Q: Which surface of the target does the binder cover?

A: A mostly helical face of ATP synthase subunit delta from Candidatus Falkowbacteria, where hydrophobic side chains lie beside polar and charged ones. The binder is a nanobody. All structures and binding outcomes here are computed rather than measured.

Q: Here are the sequences, each numbered sequentially rather than by an antibody scheme.

Target: MKITIKQYAQSLYESLAEIESEVDVKVALNNFVKLLSARRSLNKTGKIIAEFEKIWNREQGIVEGELVSAKKLDNGIIELLNCHIVKLLSIKEVNLANQIDKNILGGFIVKVGDTVIDGSVKNQLNNLKNKLIL

Starting nanobody: QLQLQESGPGLVKPSETLSLTCTVSGGSVSDVFSLWGWIRQPPGKGLEWIGHIDHEGKTEYEPSLENRVTISVDTSKNQFSLKLSSVTAADTAVYYCARINQLRGSLHRGQGTLVTVSS

Predicted complex (target, then binder):
């Protein structure tokens, strides 16, 4: 039966999670490379590491998200936003990848999983417009 | 945390088959870097490797026991097993199941179970 990328990544995570020293981690990683080579699977290393990082983040309670803003936001504002998102979504930590979109008028848009928080000026004006319509 | 628990009869008659099961918790028998094995310690002697099975079902056995040993895995129960046929008094020992992690080179062993071969 063919071993999947997820099986490799899960087994790698479980093997490394028990290790306390940097030296033992390096030994385990060297053995990982040797075993993949012996299994003619070195070409899978990049995908295994990517999946390993997803497992690591999930076990640490870290959720990935996207932050779109017209300008680069101050670190203090990003920190406050992270705290709000963590409380709103009941997670331990969020990593927001900031992207600049000059087409938004101002404010920000946050996407985490299926959740979208639209704090853009454009959306705020649309909400005001809708409230004025009888 | 990984835990291994041996189970099976403590008394086996000569010429019959010794059968043991190892129940794995805190880990998976499907782990692709683990070897799942059996070792034993006869009274007053050192540890003897019996054999192991890997994630593909490939087995490796001690040559002197090869014709009498079967190691198998039941992934649905997260267990692996030992069958040793045609036992004699020389097969009386404390039997341990074990996990060998090929990345770390480490061995985790169960608490062991005494199997006595006697009439």
């Amino acid at each position: 039966m063919k071993i999947t990328i997820k099986q490799y990544a899960q087994s790698l995570y479980e093997s490394l999670a028990e290790i306390e020293s940097e030296v033992d981690v390096k030994v385990a990683l060297n053995n990982f490379v040797k075993l993949l080579s012996a299994r003619r699977s070195l070409n899978k290393t990049g995908k295994i590491i990517a999946e390993f990082e997803k497992i690591w983040n999930r076990e640490q309670g870290i959720v990935e998200g996207e932050l779109v803003s017209a300008k680069k936001l101050d670190n203090g504002i990003i920190e406050l936003l992270n705290c709000h998102i963590v409380k709103l979504l009941s997670i331990k930590e969020v990593n927001l990848a900031n992207q600049i979109d000059k087409n938004i008028l101002g404010g920000f848009i946050v996407k985490v999983g299926d959740t979208v928080i639209d704090g853009s000026v454009k959306n705020q004006l649309n909400n005001l417009k809708n409230k004025l319509i009888l | 945390q990984l835990q291994l628990q041996e189970s099976g009869p403590g008394l086996v008659k000569p010429s019959e088959t010794l059968s043991l099961t190892c129940t794995v918790s805190g880990g998976s028998v499907s782990d692709v870097f683990s070897l799942w094995g059996w070792i034993r310690q006869p009274p007053g002697k050192g540890l003897e490797w019996i054999g192991h099975i890997d994630h593909e079902g490939k087995t490796e056995y001690e040559p002197s026991l090869e014709n009498r040993v079967t190691i198998s895995v039941d992934t649905s129960k997260n267990q692996f097993s030992l069958k040793l046929s045609s036992v004699t008094a020389a097969d009386t020992a404390v039997y341990y199941c074990a996990r060998i992690n090929q990345l770390r080179g480490s061995l985790h062993r169960g608490q062991g179970t005494l199997v006595t071969v006697s009439s």

The best design so far serves as the template. What happens in the first round, with D31F and R104M?

A: Binder D31, in CDR1, hydrogen-bonds to target S11 and lies near the like charge of target E14. R104, in CDR3, rests against target I19 and forms a salt bridge with E18. The pair is inferior by the score, and no reliable pose emerges to show which substitution is responsible.

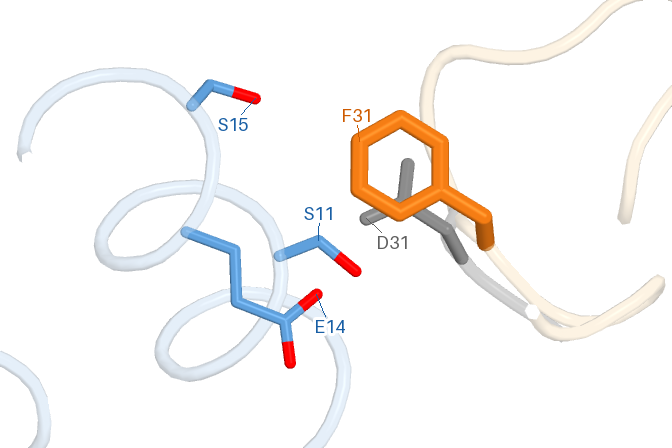
D31F, with the old side chain in gray, the new one in orange, and target S11, E14 and S15 in blue. In every panel, a dashed line is a polar contact in that particular model; the text goes by what most predictions agree on, which may be fewer bonds.

Q: What about V32L in CDR1?

A: Binder V32 sits against target I3 and Y8, with backbone hydrogen bonds to target S11 and R39. With leucine, the modelled interaction gets weaker. Its placement is uncertain, but the longer side chain may fit poorly.

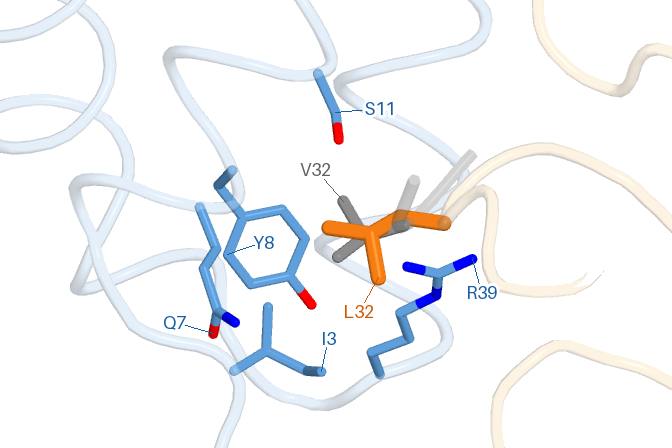
V32L beside target I3, Y8, S11 and R39.

Q: And V32F?

A: Replacing that same valine, next to target I3 and Y8, with a ring is predicted to destabilize the complex. The pose is again unsettled, and limited room is a plausible cause.

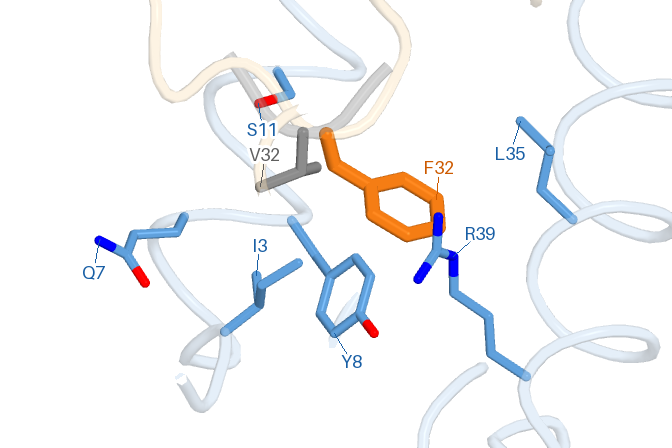
V32F with target I3, Y8, L35 and R39.

Q: How does L103K in CDR3 fare?

A: Binder L103 nestles among target S15, A28, N31 and F32, with a backbone hydrogen bond to target N31. Lysine is inferior by the score. Its contacts cannot be assigned reliably, but burying a charge in this largely nonpolar site is probably costly.

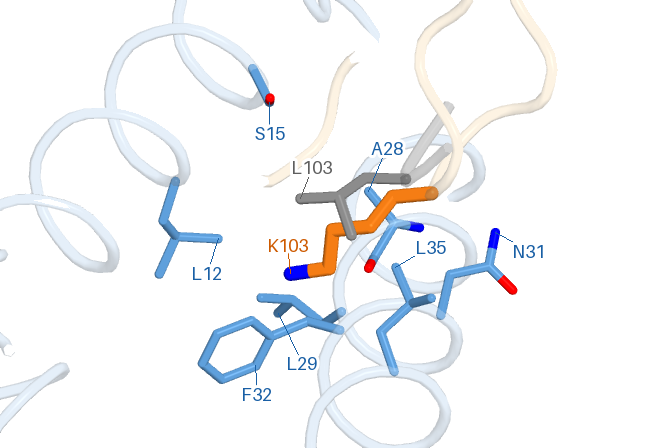
L103K laid onto the earlier design's pose, among target L12, A28, F32 and L35.

Q: What does F33M do in CDR1?

A: The binder's F33 ring lies against target Y8, S11, L12, F32 and L35. The modelled interaction weakens with methionine, and no dependable pose results. A flexible chain may cover this patch less well than a flat ring.

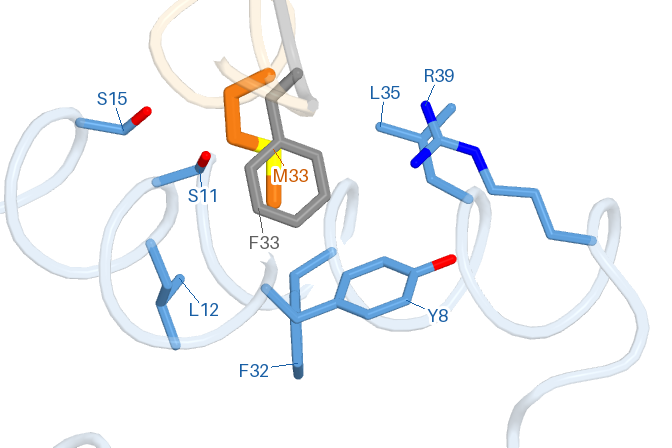
F33M laid onto the earlier design's pose, near target Y8, L12, F32 and L35.

Q: And D31N?

A: This replaces the aspartate that bonds to target S11 near E14. The variant is superior by the score and becomes the template. Binder N31 hydrogen-bonds to the target's S11 backbone and to S15, and its neutral amide probably relieves repulsion from E14.

CDR3 adjusts too. Binder N101 trades a hydrogen bond with target S15 for one with E18. Binder R104 stops packing against target E18 and gains a salt bridge to D24, while binder L103 loses its packing against target N31.

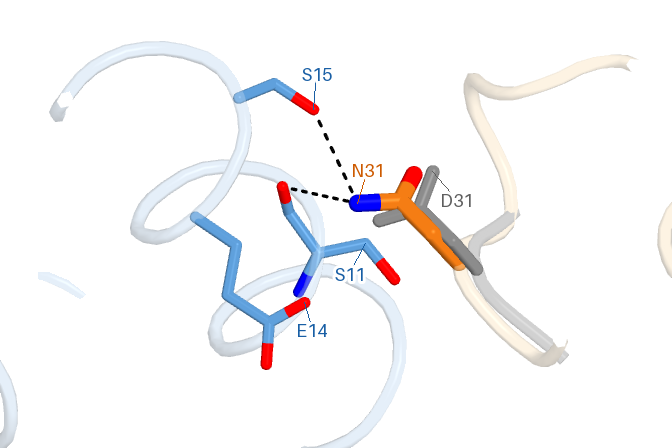
D31N beside target S11, E14 and S15.

Q: What happens with L103F?

A: The template's leucine touches target S15, A28 and F32. Phenylalanine is predicted to destabilize the complex greatly. The binder has no well-defined placement, and the ring may be too bulky despite being hydrophobic.

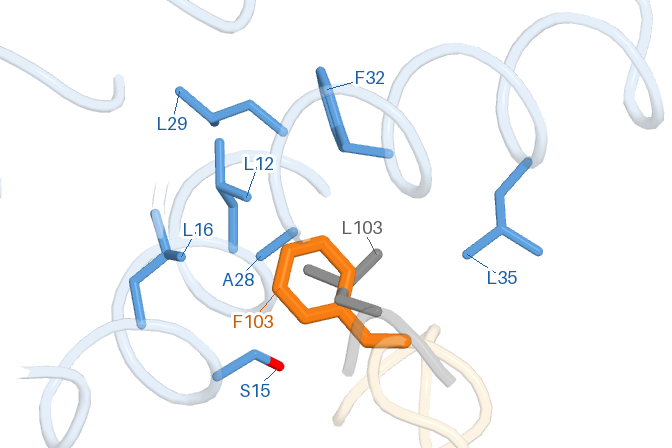
L103F among target L12, S15, A28 and F32.

Q: How about R104Y?

A: Binder R104 now contacts target I19 and pairs with D24. The modelled interaction gets stronger, so tyrosine is carried forward. It lies against both residues and hydrogen-bonds to D24, while binder S106 gains a hydrogen bond to target E18. These contacts may outweigh the lost salt bridge.

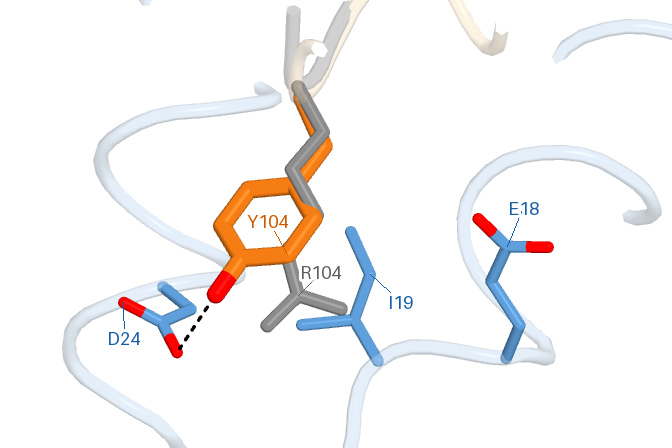
R104Y with target E18, I19 and D24.

Q: And G27A in CDR1?

A: Binder G27 only grazes target E14. The variant is about level by the score, and the template keeps glycine. Alanine also just brushes E14, probably too peripheral a contact to matter. Binder N31 shifts a hydrogen bond from target S15 to E14, and binder L103 regains packing against target N31.

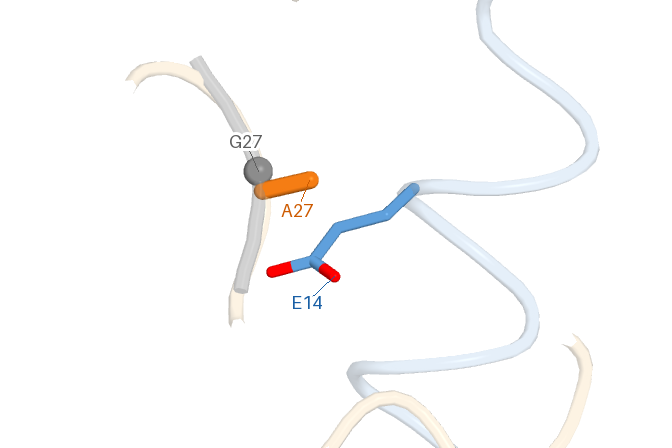
G27A near target E14.

Q: What does N31Y do in the binder?

A: The asparagine hydrogen-bonds to the target's S11 backbone and to S15. With tyrosine, the modelled interaction gets much weaker and the pose becomes uncertain. This polar spot seems to suit a compact amide more than a large ring.

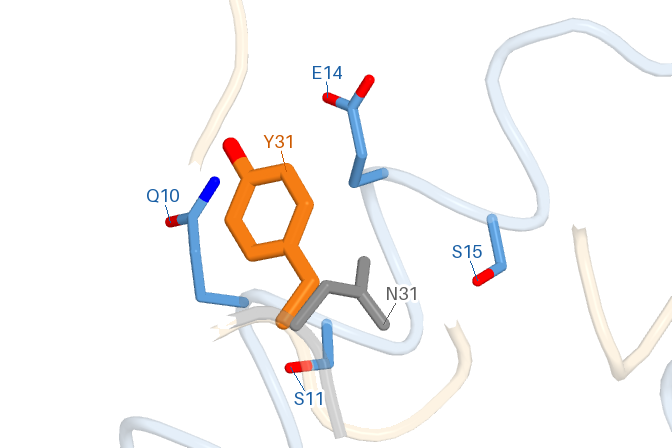
N31Y beside target Q10, S11, E14 and S15.

Q: How does N101W in CDR3 fare?

A: Binder N101 touches target S15 and E18, hydrogen-bonding to E18 and the S15 backbone. Tryptophan is far inferior by the score. It bonds to target S15 and reaches I19, but neither it nor binder S106 bonds to E18. The extra packing apparently cannot replace that polar network.

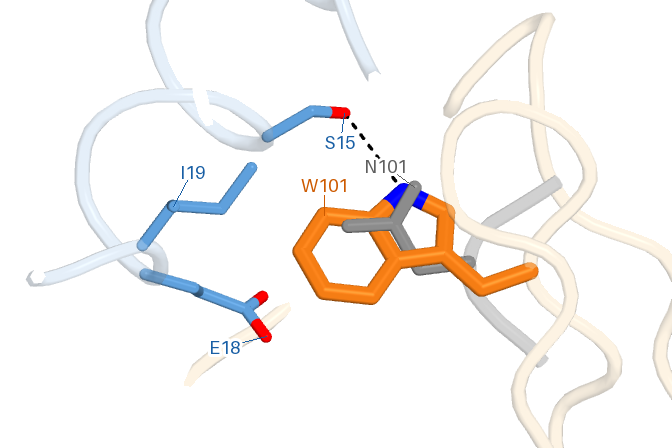
N101W with target S15, E18 and I19.

Q: What about R99E, in the same loop?

A: Binder R99 forms a salt bridge with target E18. Reversing its charge is predicted to destabilize the complex severely. Glutamate finds no lasting partner, binder N101 loses its bond to target E18, and binder L103 loses contact with target S15. The missing bridge, perhaps with added repulsion, is the likely cause.

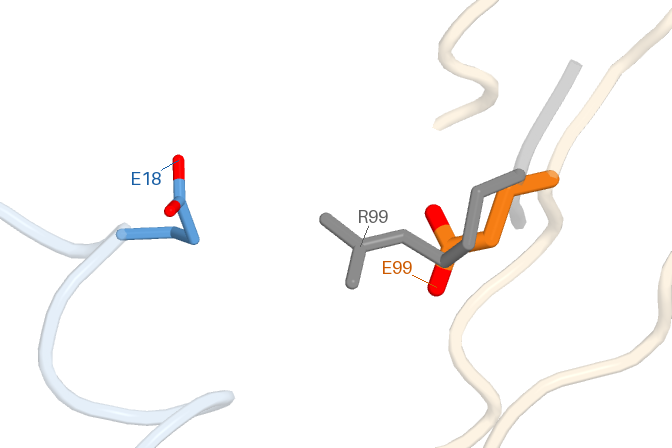
R99E near target E18.

Q: And a round combining R99Q with S106K?

A: Both CDR3 residues engage target E18, arginine through its salt bridge and serine through a hydrogen bond. The modelled interaction gets weaker. Binder Q99 makes no persistent contact, K106 only skims target D24, and binder N101 also lets go of E18. A positive charge elsewhere apparently does not compensate, though the two substitutions' effects cannot be separated.

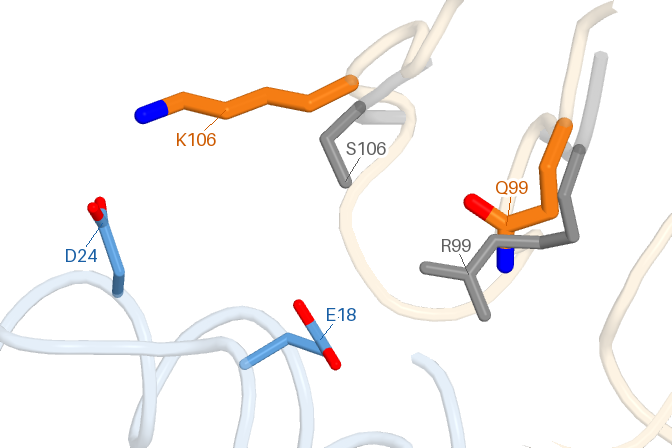
R99Q and S106K with target E18 and D24.

Q: What happens with E56Y and L103W?

A: Binder E56, in CDR2, has no stable target contact, while L103 sits against target S15, A28 and F32. By the score, this pair is far inferior, and it yields no trustworthy pose. Crowding at binder position 103 would agree with L103F, but E56Y may contribute.

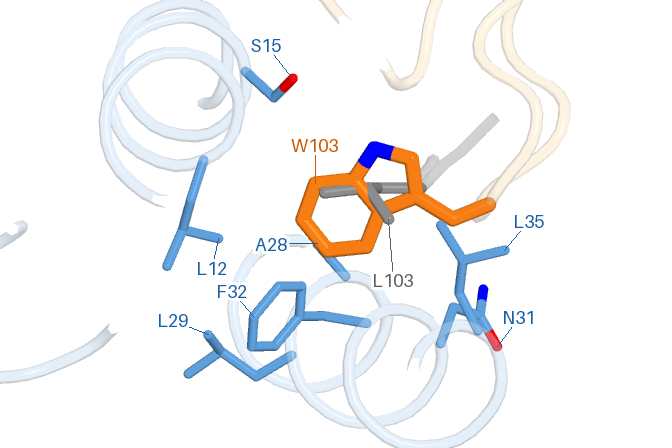
L103W among target S15, A28, F32 and L35.

Q: And H55T with L103Y?

A: Binder H55, in CDR2, touches target I3, and L103 occupies its site by target A28 and F32. The modelled interaction gets much weaker, leaving the binder's position unresolved. Another ring at 103 is a likely problem, though the share due to H55T is unknown.

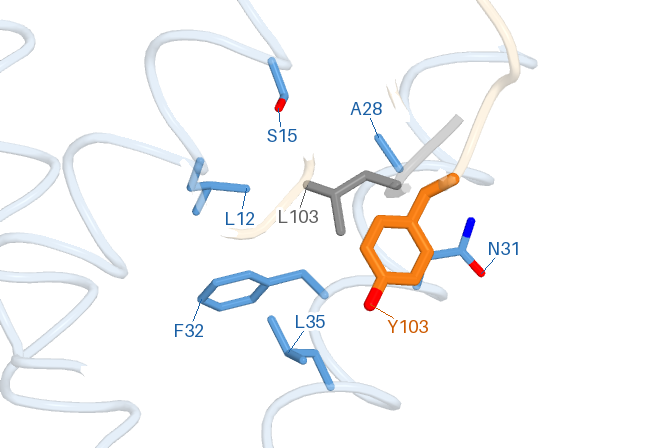
L103Y among target S15, A28, N31 and F32.

Q: How about V32E?

A: This puts an acid where the binder's valine meets target I3 and Y8. It is predicted to destabilize the complex. Glutamate keeps both contacts and hydrogen-bonds to target S11, and CDR3 gains some packing, but binder H55 loses target I3. As with leucine and phenylalanine, extra length may be awkward, here with a charge beside nonpolar groups.

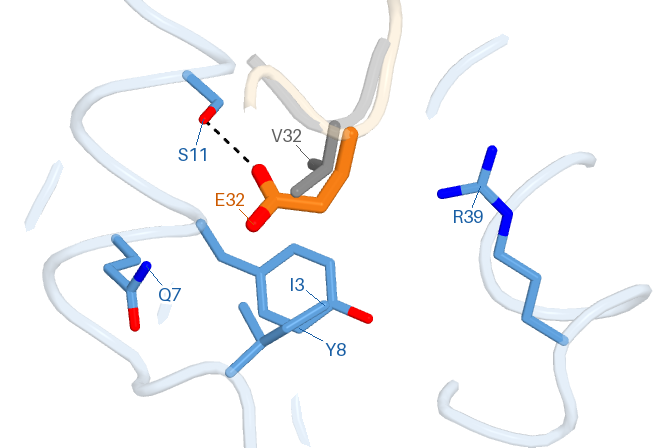
V32E beside target I3, Y8, S11 and R39.

Q: What do E56D and Y104S do together?

A: Binder E56 has no regular partner on the target, while Y104 lies against target I19 and D24 and hydrogen-bonds to D24. The pair is predicted to stabilize the complex, and both substitutions enter the template. Binder D56 still lacks a steady contact, S104 keeps only target I19, and binder L103 regains packing against target N31. These contacts do not clearly explain the gain, and neither substitution can be credited alone.

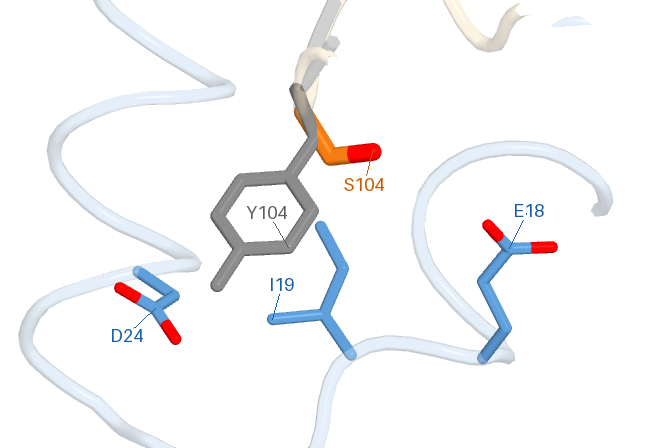
Y104S with target E18, I19 and D24.

Q: And F33W?

A: Binder F33 still covers target Y8, S11, L12, F32 and L35. Tryptophan is inferior by the score, so phenylalanine stays. The larger ring keeps those contacts, reaches target S15, L36 and R39, and hydrogen-bonds to the Y8 backbone. The contacts alone do not explain the result, though the fit may be strained.

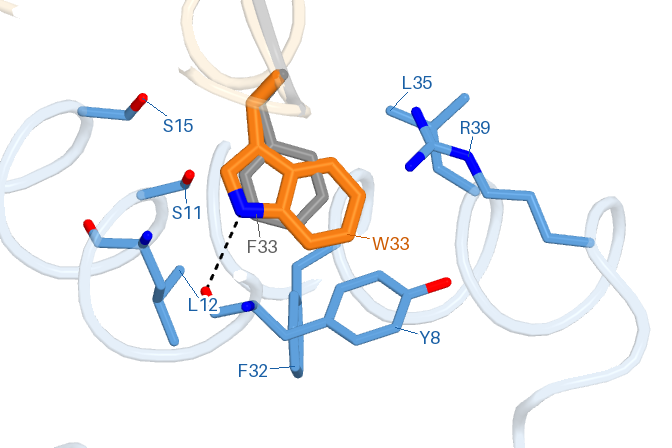
F33W among target Y8, L12, F32, L35 and R39.

Q: Which design ranks highest overall?

A: The one carrying D31N, E56D and R104S relative to the start. It is far superior to the starting nanobody by the score, and its interface is predicted with confidence.

Final nanobody: QLQLQESGPGLVKPSETLSLTCTVSGGSVSNVFSLWGWIRQPPGKGLEWIGHIDHDGKTEYEPSLENRVTISVDTSKNQFSLKLSSVTAADTAVYYCARINQLSGSLHRGQGTLVTVSS

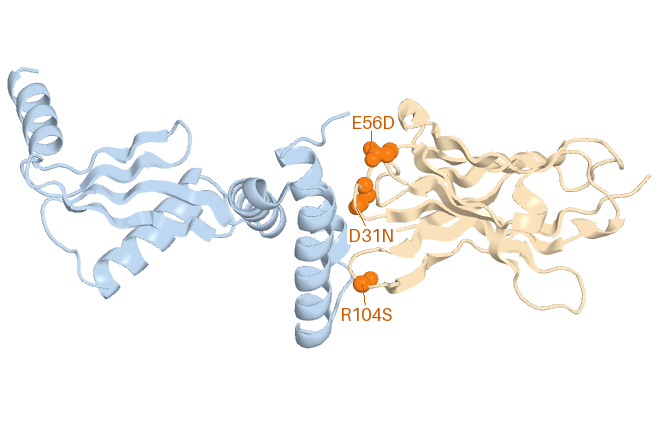
The final complex, with the target in pale blue, the binder in pale orange and the side chains that differ from the start as orange spheres.

Q: What does this target want from a binder?

A: The predictions favor closely fitted hydrophobic side chains: binder V32 against target I3 and Y8, binder F33 across target Y8, L12, F32 and L35, and binder L103 by target A28 and F32.

Around these, they favor a small neutral amide at binder position 31, facing target S11, E14 and S15. Target E18 is best met by a salt bridge from binder R99 and hydrogen bonds from binder N101 and S106. Binder position 104 touches target I19 and appears to need neither charge nor bulk, although serine appears only alongside E56D.

The predictions disfavor longer side chains at binder position 32, methionine or tryptophan at 33, lysine or rings at 103, an acid or a large ring at 31, and substitutions that break up the network around target E18, even when they add contacts elsewhere.